Biochemist: The target is tumor necrosis factor receptor superfamily member 25, from Sauria: MDKAPPPSRSLQQGRNLYTVINAVPVRRWKEFVRGLGLQDGEIELVELEHSQFREQQYEMLKRWCQQRGASLAAILDTLEAMQLGGCAQELKEKLQVEHLRGIP

The starting design is an 89-residue minibinder: SEEERRRRAKILKENVEKDIESARRLIEKAKKKGKFSEEVVEEFEMEVEQFEEFLKKAEKFGLPELIEKIKKMIEELKERVEELEEKLQ

Predicted starting complex, target first:
């Protein structure tokens, strides 16, 4: 039997990272990544390494996704804790659609 | 020397603050023309706020090399604002 990866394992693909980025209000981005567990020093380093905000966002998520315990559930839980449940639901739906489109 | 570095940092900070003001004027001009969505304006404004925060820290700790880096980042931001505005005409 051919085992496809679970939808949450595709999170590390770059397209899925931008889907997450686009779901978070711009002004609440730093709160979001702190809620995911990124340390302030790490966040500041990325901000200095990349002048463009969207590149910063991508790099922060990429580094976080490489950490043990990174998952879609953690992202959704963080958004819920920030009282952004609408964003969490929209993100979940978008990632489900993108997963189906990725099936050849 | 440490005193010389702090003096350089203060002078550089004052020059970079003028560049920050220039960047803000470019963003506001594009916003008033209706060229940028609210989200795009927020993204550029977040970058400017980051530059201000790092500028204050770099001057406080006497780090003129970091202030030079911030100046380059601001120059690149201003170029990106102008390029995006032209692209969206």
């Amino acid at each position: 039997m051919d085992k496809a990866p679970p939808p949450s394992r595709s999170l590390q693909q770059g397209r899925n990272l931008y889907t997450v980025i686009n779901a978070v209000p711009v002004r609440r981005w730093k709160e979001f990544v702190r809620g995911l567990g990124l340390q302030d020093g790490e966040i500041e380093l990325v901000e200095l390494e990349h002048s463009q905000f969207r590149e910063q966002q991508y790099e922060m998520l990429k580094r976080w996704c490489q950490q043990r315990g990174a998952s879609l559930a953690a992202i959704l839980d963080t958004l819920e804790a920030m009282q952004l449940g609408g964003c969490a639901q929209e993100l979940k739906e978008k990632l489900q659609v993108e997963h189906l489109r990725g099936i050849p | 020397s440490e005193e010389e570095r702090r003096r350089r940092a203060k002078i550089l900070k004052e020059n970079v603050e003028k560049d920050i003001e220039s960047a803000r004027r470019l963003i506001e001009k594009a916003k008033k023309k209706g060229k940028f969505s609210e989200e795009v304006v927020e993204e550029f404004e977040m970058e400017v706020e980051q530059f201000e925060e790092f500028l204050k820290k770099a001057e406080k700790f006497g780090l003129p090399e970091l202030i030079e880096k911030i100046k380059k980042m601001i120059e690149e931001l201003k170029e990106r604002v102008e390029e995006l505005e032209e692209k969206l005409q």

Where do they meet?

Structural biologist: The binder's second helix runs across target V26, R27, F53 and R54 to target E44, E47 and L48. Its third helix meets target L48 and the loop carrying target S51 and Q52. All structures and outcomes here are computed rather than measured, with each substitution's effect inferred from the modelled interface.

Biochemist: Binder Q50 lies against target E47 and hydrogen-bonds to target Q56, binder F54 covers target E44, E47 and L48, and binder M73 touches target L48 and S51. Are Q50L, F54N and M73Q together expected to increase affinity?

Structural biologist: No, a large decrease is expected, and no reliable binding arrangement emerges. Losing a hydrogen bond or hydrophobic packing could be responsible, but the substitutions cannot be separated here.

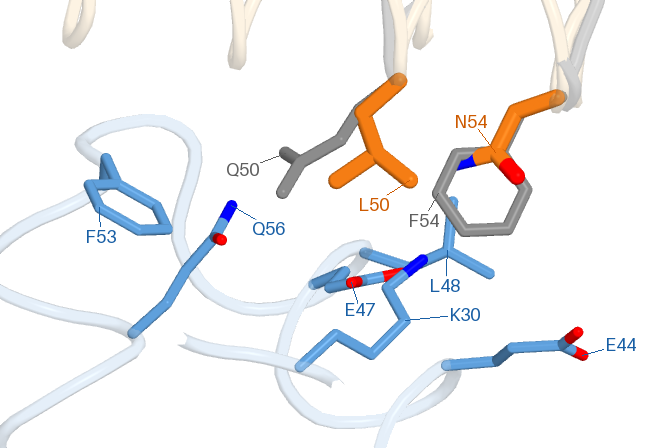
Q50L and F54N overlaid on the earlier pose near target E44, E47, L48 and Q56, with old side chains gray, new ones orange and target residues blue. Here and below, any dashes link polar atoms that lie close in one sampled model; the discussion ignores those that don't recur across predictions.

Biochemist: Binder L66, in the third helix, only grazes target L48. Should we expect the L66I variant to bind worse than the running best?

Structural biologist: Yes, it is predicted to bind far worse, and its placement becomes uncertain. So faint a contact does not explain that.

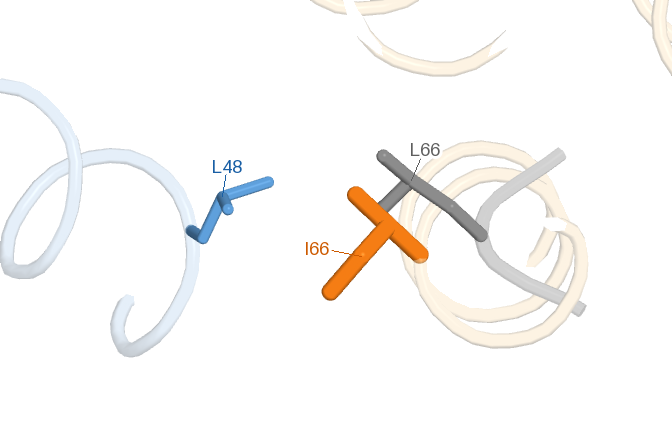
L66I beside target L48.

Biochemist: Q50H alone replaces the glutamine that meets target E47 and Q56. My claim is that it is predicted to improve on the running best. Agree or disagree?

Structural biologist: Disagree; computed binding is far worse, with no dependable pose. Histidine can form hydrogen bonds, but its ring may not match the reach and geometry of glutamine's amide.

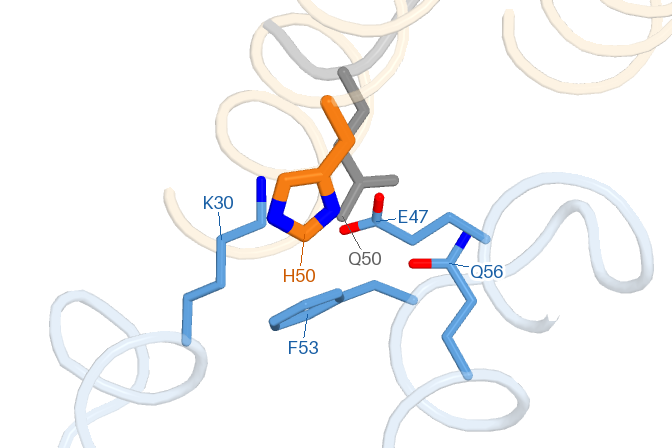
Q50H near target E47, F53 and Q56.

Biochemist: F54G removes the binder's ring from target E44, E47 and L48. Is that expected to raise affinity?

Structural biologist: No, a steep drop is expected, and the binder cannot be placed with confidence. The ring probably shields the target's leucine and the carbon stems of its glutamates. Glycine may also loosen the helix.

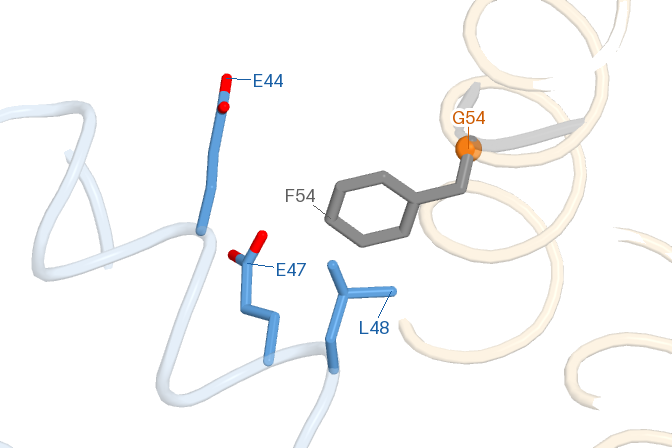
F54G superimposed on the earlier pose by target E44, E47 and L48.

Biochemist: Binder E43, in the second helix, sits against target V26, F53 and R54, forming a salt bridge with the arginine. Is E43I predicted to bind worse than the running best?

Structural biologist: No, far better by prediction, so it becomes the running best. Isoleucine keeps the same neighbors, while binder E39 takes over the bridge. Binder M46 gains contact with target V26 as binder E42 loses it, and binder F51 reaches target S51. The target's valine and phenylalanine probably prefer a hydrocarbon neighbor to a carboxylate, which is costly to withdraw from water.

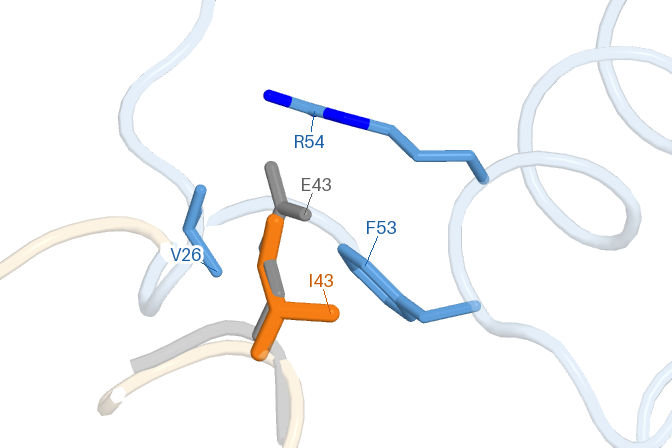
E43I among target V26, F53 and R54.

Biochemist: One helical turn along, binder M46 now touches target V26, R27 and F53. I claim M46V is a better binder in the predictions. Do you agree?

Structural biologist: Agreed, modelled binding improves, and M46V is carried forward with E43I. Valine keeps target R27 and F53, and binder E42 regains target V26. A compact side chain may fit here with less flexibility to give up.

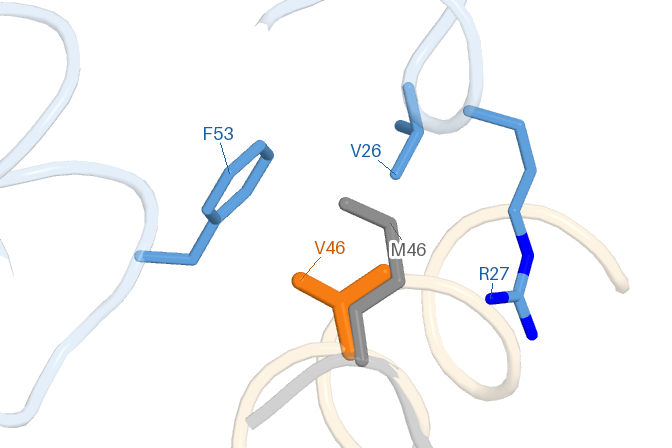
M46V next to target V26, R27 and F53.

Biochemist: Binder E42 rests on target V26, while the third helix's M73 and R80 meet target S51 and Q52 respectively. Is higher affinity expected from E42K, M73A and R80W?

Structural biologist: No, much lower affinity is expected, without a trustworthy pose. The charge reversal near target R27, the shortened side chain or the bulky tryptophan could each contribute.

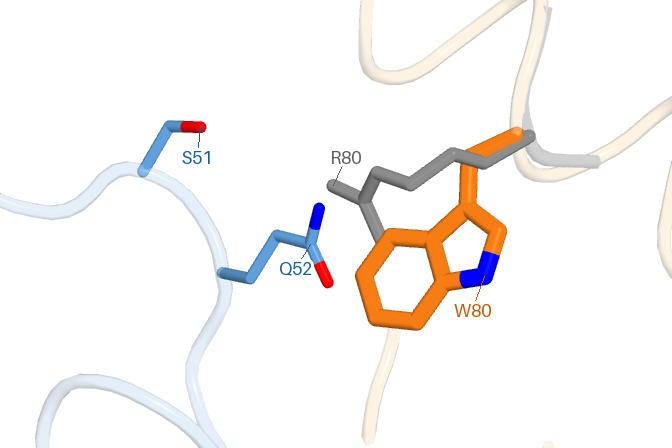
R80W laid over the earlier pose near target S51 and Q52.

Biochemist: Binder E39 and E42 both touch target V26, the former also pairing with target R54, and binder E76 brushes target S51. Should we expect E39L, E42D and E76S to bind worse than the running best?

Structural biologist: Yes, the prediction is far worse. Binder L39 scarcely reaches target V26 and R54, S76 has no stable partner, and binder F51 loses target S51. Binder D42 keeps target V26 and gains a salt bridge to target R27, which apparently cannot offset the lost contacts.

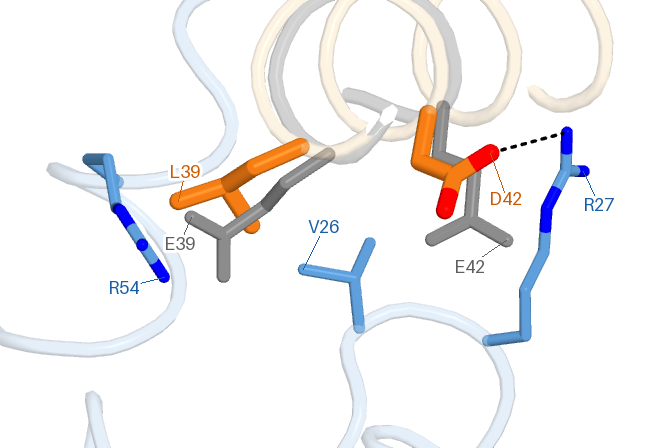
E39L and E42D by target V26, R27 and R54.

Biochemist: The binder's own E47 nestles against target Q52 and F53 and hydrogen-bonds to the latter's backbone. Suppose I claim E47K improves predicted binding?

Structural biologist: I disagree; it is computed to bind far worse, with no clear docking position. Glutamate can accept a hydrogen bond from a backbone NH and lysine's side chain cannot, which is a likely cause.

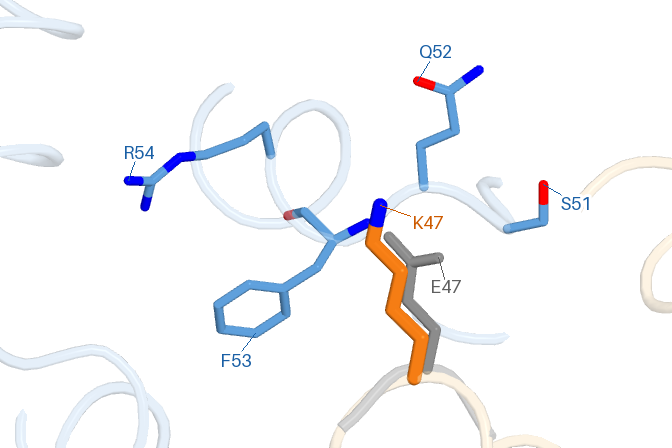
Binder E47K overlaid on the earlier pose beside target Q52 and F53.

Biochemist: Binder F36 lies in a loop without lasting target contact, and binder F51 and M73 both touch target S51. Are F36L, F51R and M73E expected to increase affinity?

Structural biologist: Yes, an increase is expected, and all three join the running best. Binder R51 and E73 still meet target S51, and the arginine adds a hydrogen bond to the backbone of target E47. Binder L36 stays out of the interface. Polar side chains may suit this serine-bearing surface, although no substitution can be credited individually.

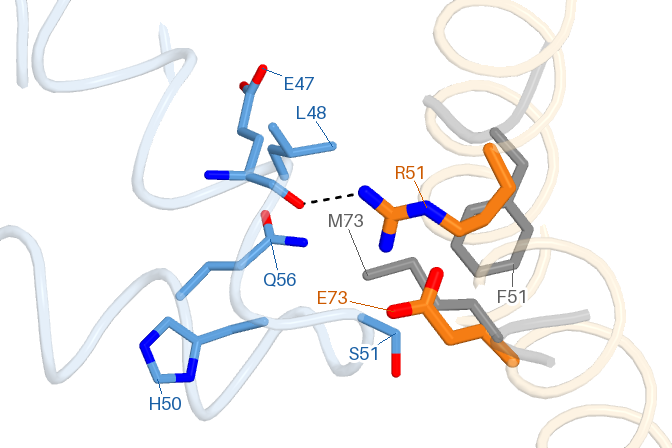
F51R and M73E around target E47, L48 and S51.

Biochemist: Binder E42 now touches target V26 and R27, binder E47 holds the backbone of target F53, and binder R80 leans on target Q52. Is the E42K, E47D and R80A variant predicted to bind worse?

Structural biologist: Yes, far worse than the running best, and its modelled position is unreliable. Lysine may be repelled by target R27, aspartate has less reach, and alanine offers little surface, so the blame is uncertain.

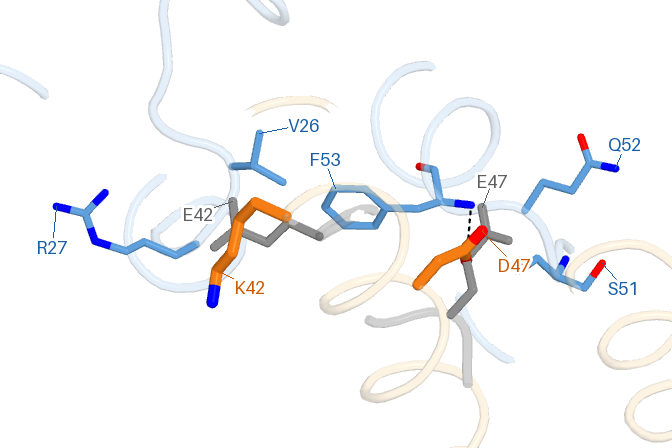
Binder E47D and E42K with target V26, R27, Q52 and F53.

Biochemist: Take R80K alone, changing the arginine against target Q52. My claim is better predicted binding. Agree or disagree?

Structural biologist: Disagree; the prediction is about equal, so R80 stays. Lysine hydrogen-bonds to target Q52, suggesting that another long, positive side chain can serve.

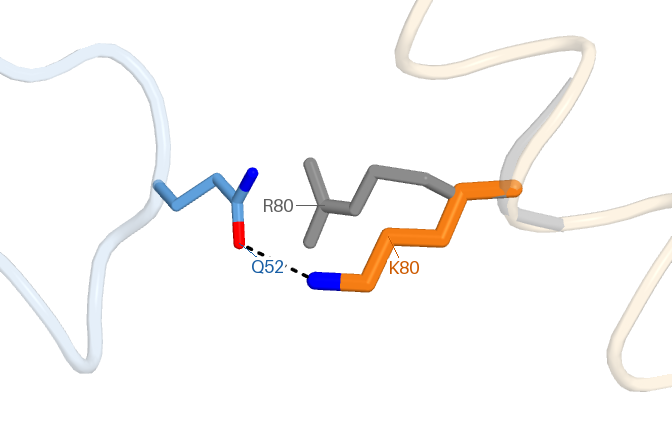
R80K beside target Q52.

Biochemist: Binder L66 still just skims target L48. Is L66I expected to increase affinity in the present running best?

Structural biologist: No, essentially no change is expected, and leucine is retained. Isoleucine makes the same marginal contact. Since this substitution is so damaging in the starting design, the revised interface may be more tolerant of small disturbances.

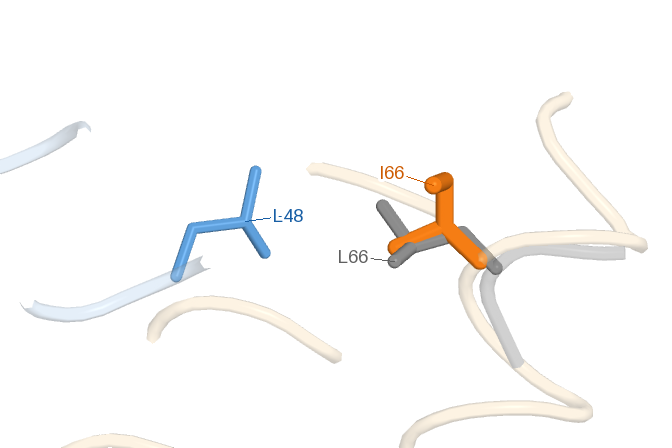
L66I and neighboring target L48.

Biochemist: Binder E47 meets target Q52 and F53, binder E73 meets target S51, and binder R80 meets target Q52. Should we expect E47D, E73D and R80K to weaken binding?

Structural biologist: Yes, predicted binding is much weaker despite the conserved charges. Binder D47 keeps the backbone hydrogen bond but no longer packs against target Q52 and F53. Binder D73 retains target S51 while binder R51 loses it, and K80 hardly reaches target Q52. As R80K alone is tolerated, suspicion falls on the shorter acids or on the combination.

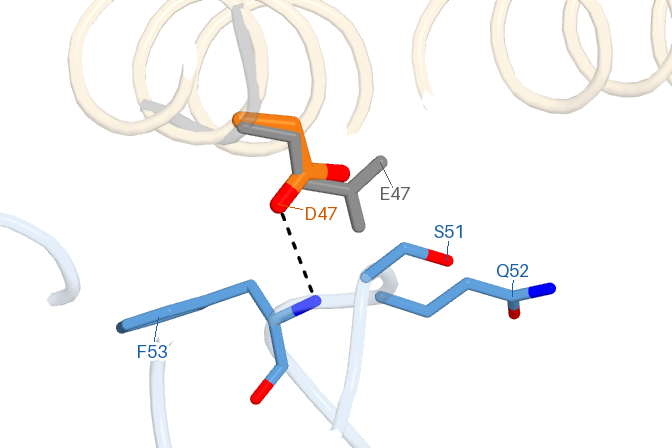
Binder E47D near target S51, Q52 and F53.

Biochemist: Binder I43 sits among target V26, F53 and R54. I claim I43M beats the running best in computed affinity. Do you agree?

Structural biologist: No, it is computed to be about equal, and isoleucine stays. Methionine touches the same residues, and binder E47 adds contact with target S51. Hydrophobic character seems to matter more here than exact shape.

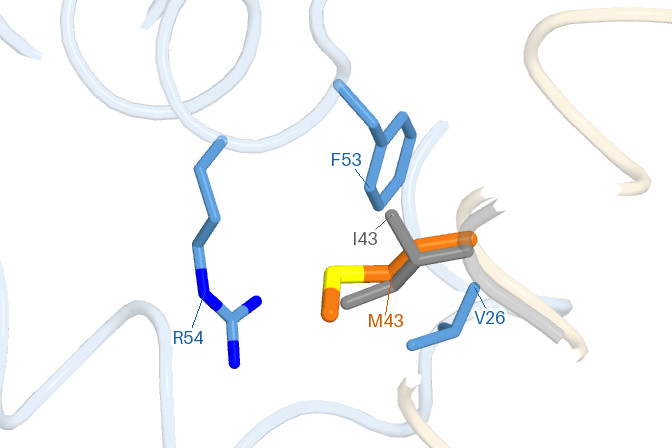
I43M against target V26, F53 and R54.

Biochemist: Binder K57, in the second helix, forms a salt bridge with target E44. Is K57G expected to raise affinity?

Structural biologist: No, little change is expected, and it is not adopted. Glycine makes no sustained target contact, so the bridge probably contributes little, as is common for ion pairs exposed to water.

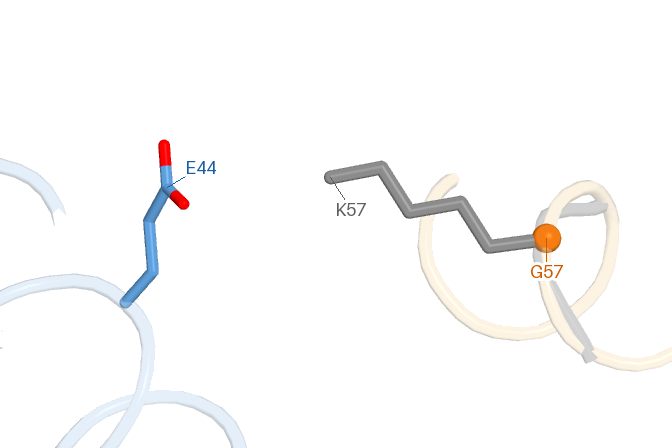
K57G opposite target E44.

Biochemist: E39R reverses the charge of the binder residue touching target V26 and bridging to target R54. Is it predicted to bind worse than the running best?

Structural biologist: No, the prediction is about the same, and E39 remains. Arginine lies against target N22 and V26 and hydrogen-bonds to the backbones of target I21 and V24. These contacts plausibly compensate for the lost bridge.

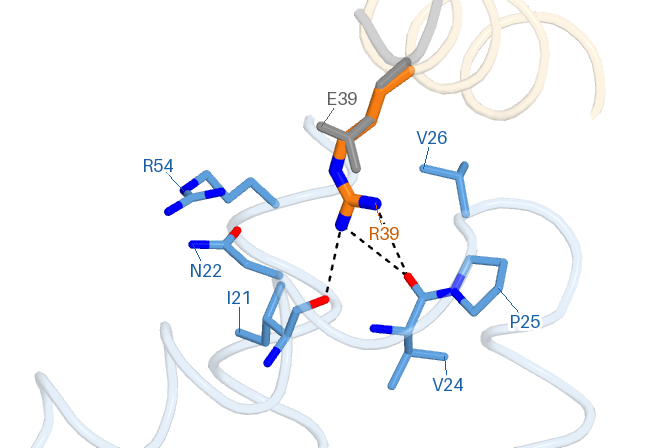
E39R with target I21, N22, V24, V26 and R54.

Biochemist: Binder R51 engages target S51 and the backbone of target E47, binder F54 covers target E44, E47 and L48, and binder R80 touches target Q52. I claim R51V, F54M and R80Q improve modelled binding. Agree or disagree?

Structural biologist: Disagree; modelled binding is far worse, with no convincing pose. Valine's side chain cannot supply the hydrogen bond and methionine lacks the flat ring, though the glutamine could also contribute.

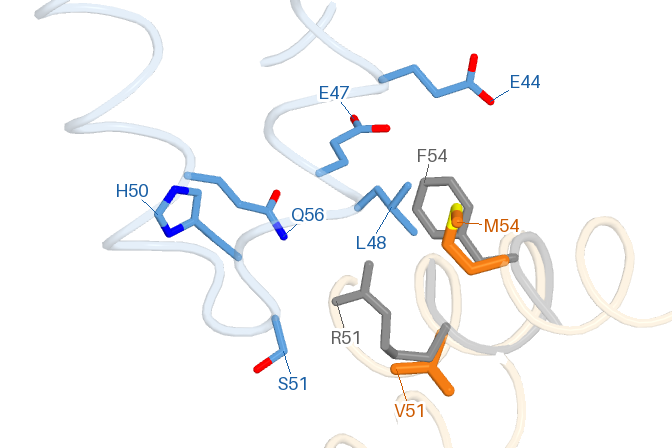
F54M and R51V superimposed on the earlier pose near target E44, E47, L48 and S51.

Biochemist: Binder E49, in the second helix, forms a salt bridge with target R27. Is E49Q expected to increase affinity?

Structural biologist: No, no real change is expected, so glutamate is kept. Glutamine has no persistent target contact. The bridge may be dispensable because binder E45 also pairs with target R27.

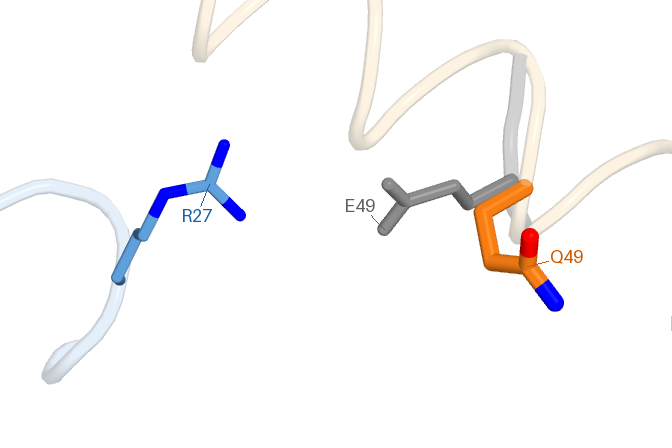
E49Q near target R27.

Biochemist: Which design comes out best overall?

Structural biologist: The one carrying F36L, E43I, M46V, F51R and M73E. It has a confidently modelled interface and is predicted to bind far better than the start. Its sequence is: SEEERRRRAKILKENVEKDIESARRLIEKAKKKGKLSEEVVEIFEVEVEQREEFLKKAEKFGLPELIEKIKKEIEELKERVEELEEKLQ

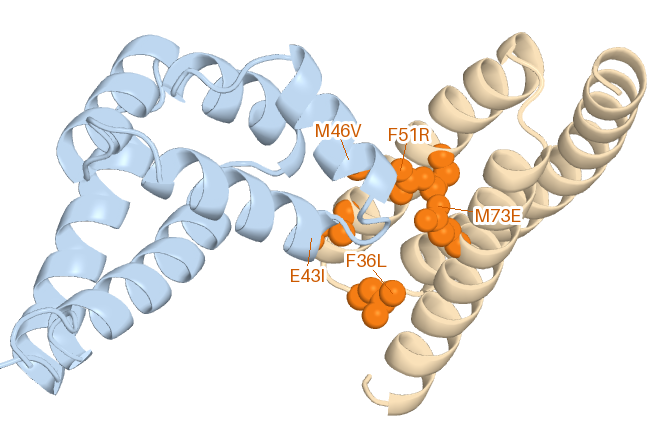
The whole final complex, with the target pale blue, the binder pale orange and side chains that differ from the start as orange spheres.

Biochemist: What does this target want from a binder?

Structural biologist: The predictions favor hydrophobic side chains around target V26 and F53: isoleucine or methionine at binder position 43, and valine at 46. Along the same helix, they favor binder E47 for the backbone of target F53, binder Q50 for target Q56, and binder F54 over target L48. Binder R51 and E73 suit the region around target S51, though they are supported only as a set with L36.

There is more freedom at the edges. The salt bridges from binder positions 49 and 57 appear individually dispensable, position 39 accepts glutamate or arginine, and 80 accepts arginine or lysine. The predictions argue against glutamate at binder position 43, lysine at 47, histidine at 50 and glycine at 54. Variants with aspartate at 47, or lysine or aspartate at 42, also fare poorly, but always alongside other substitutions, so those are less certain things to avoid.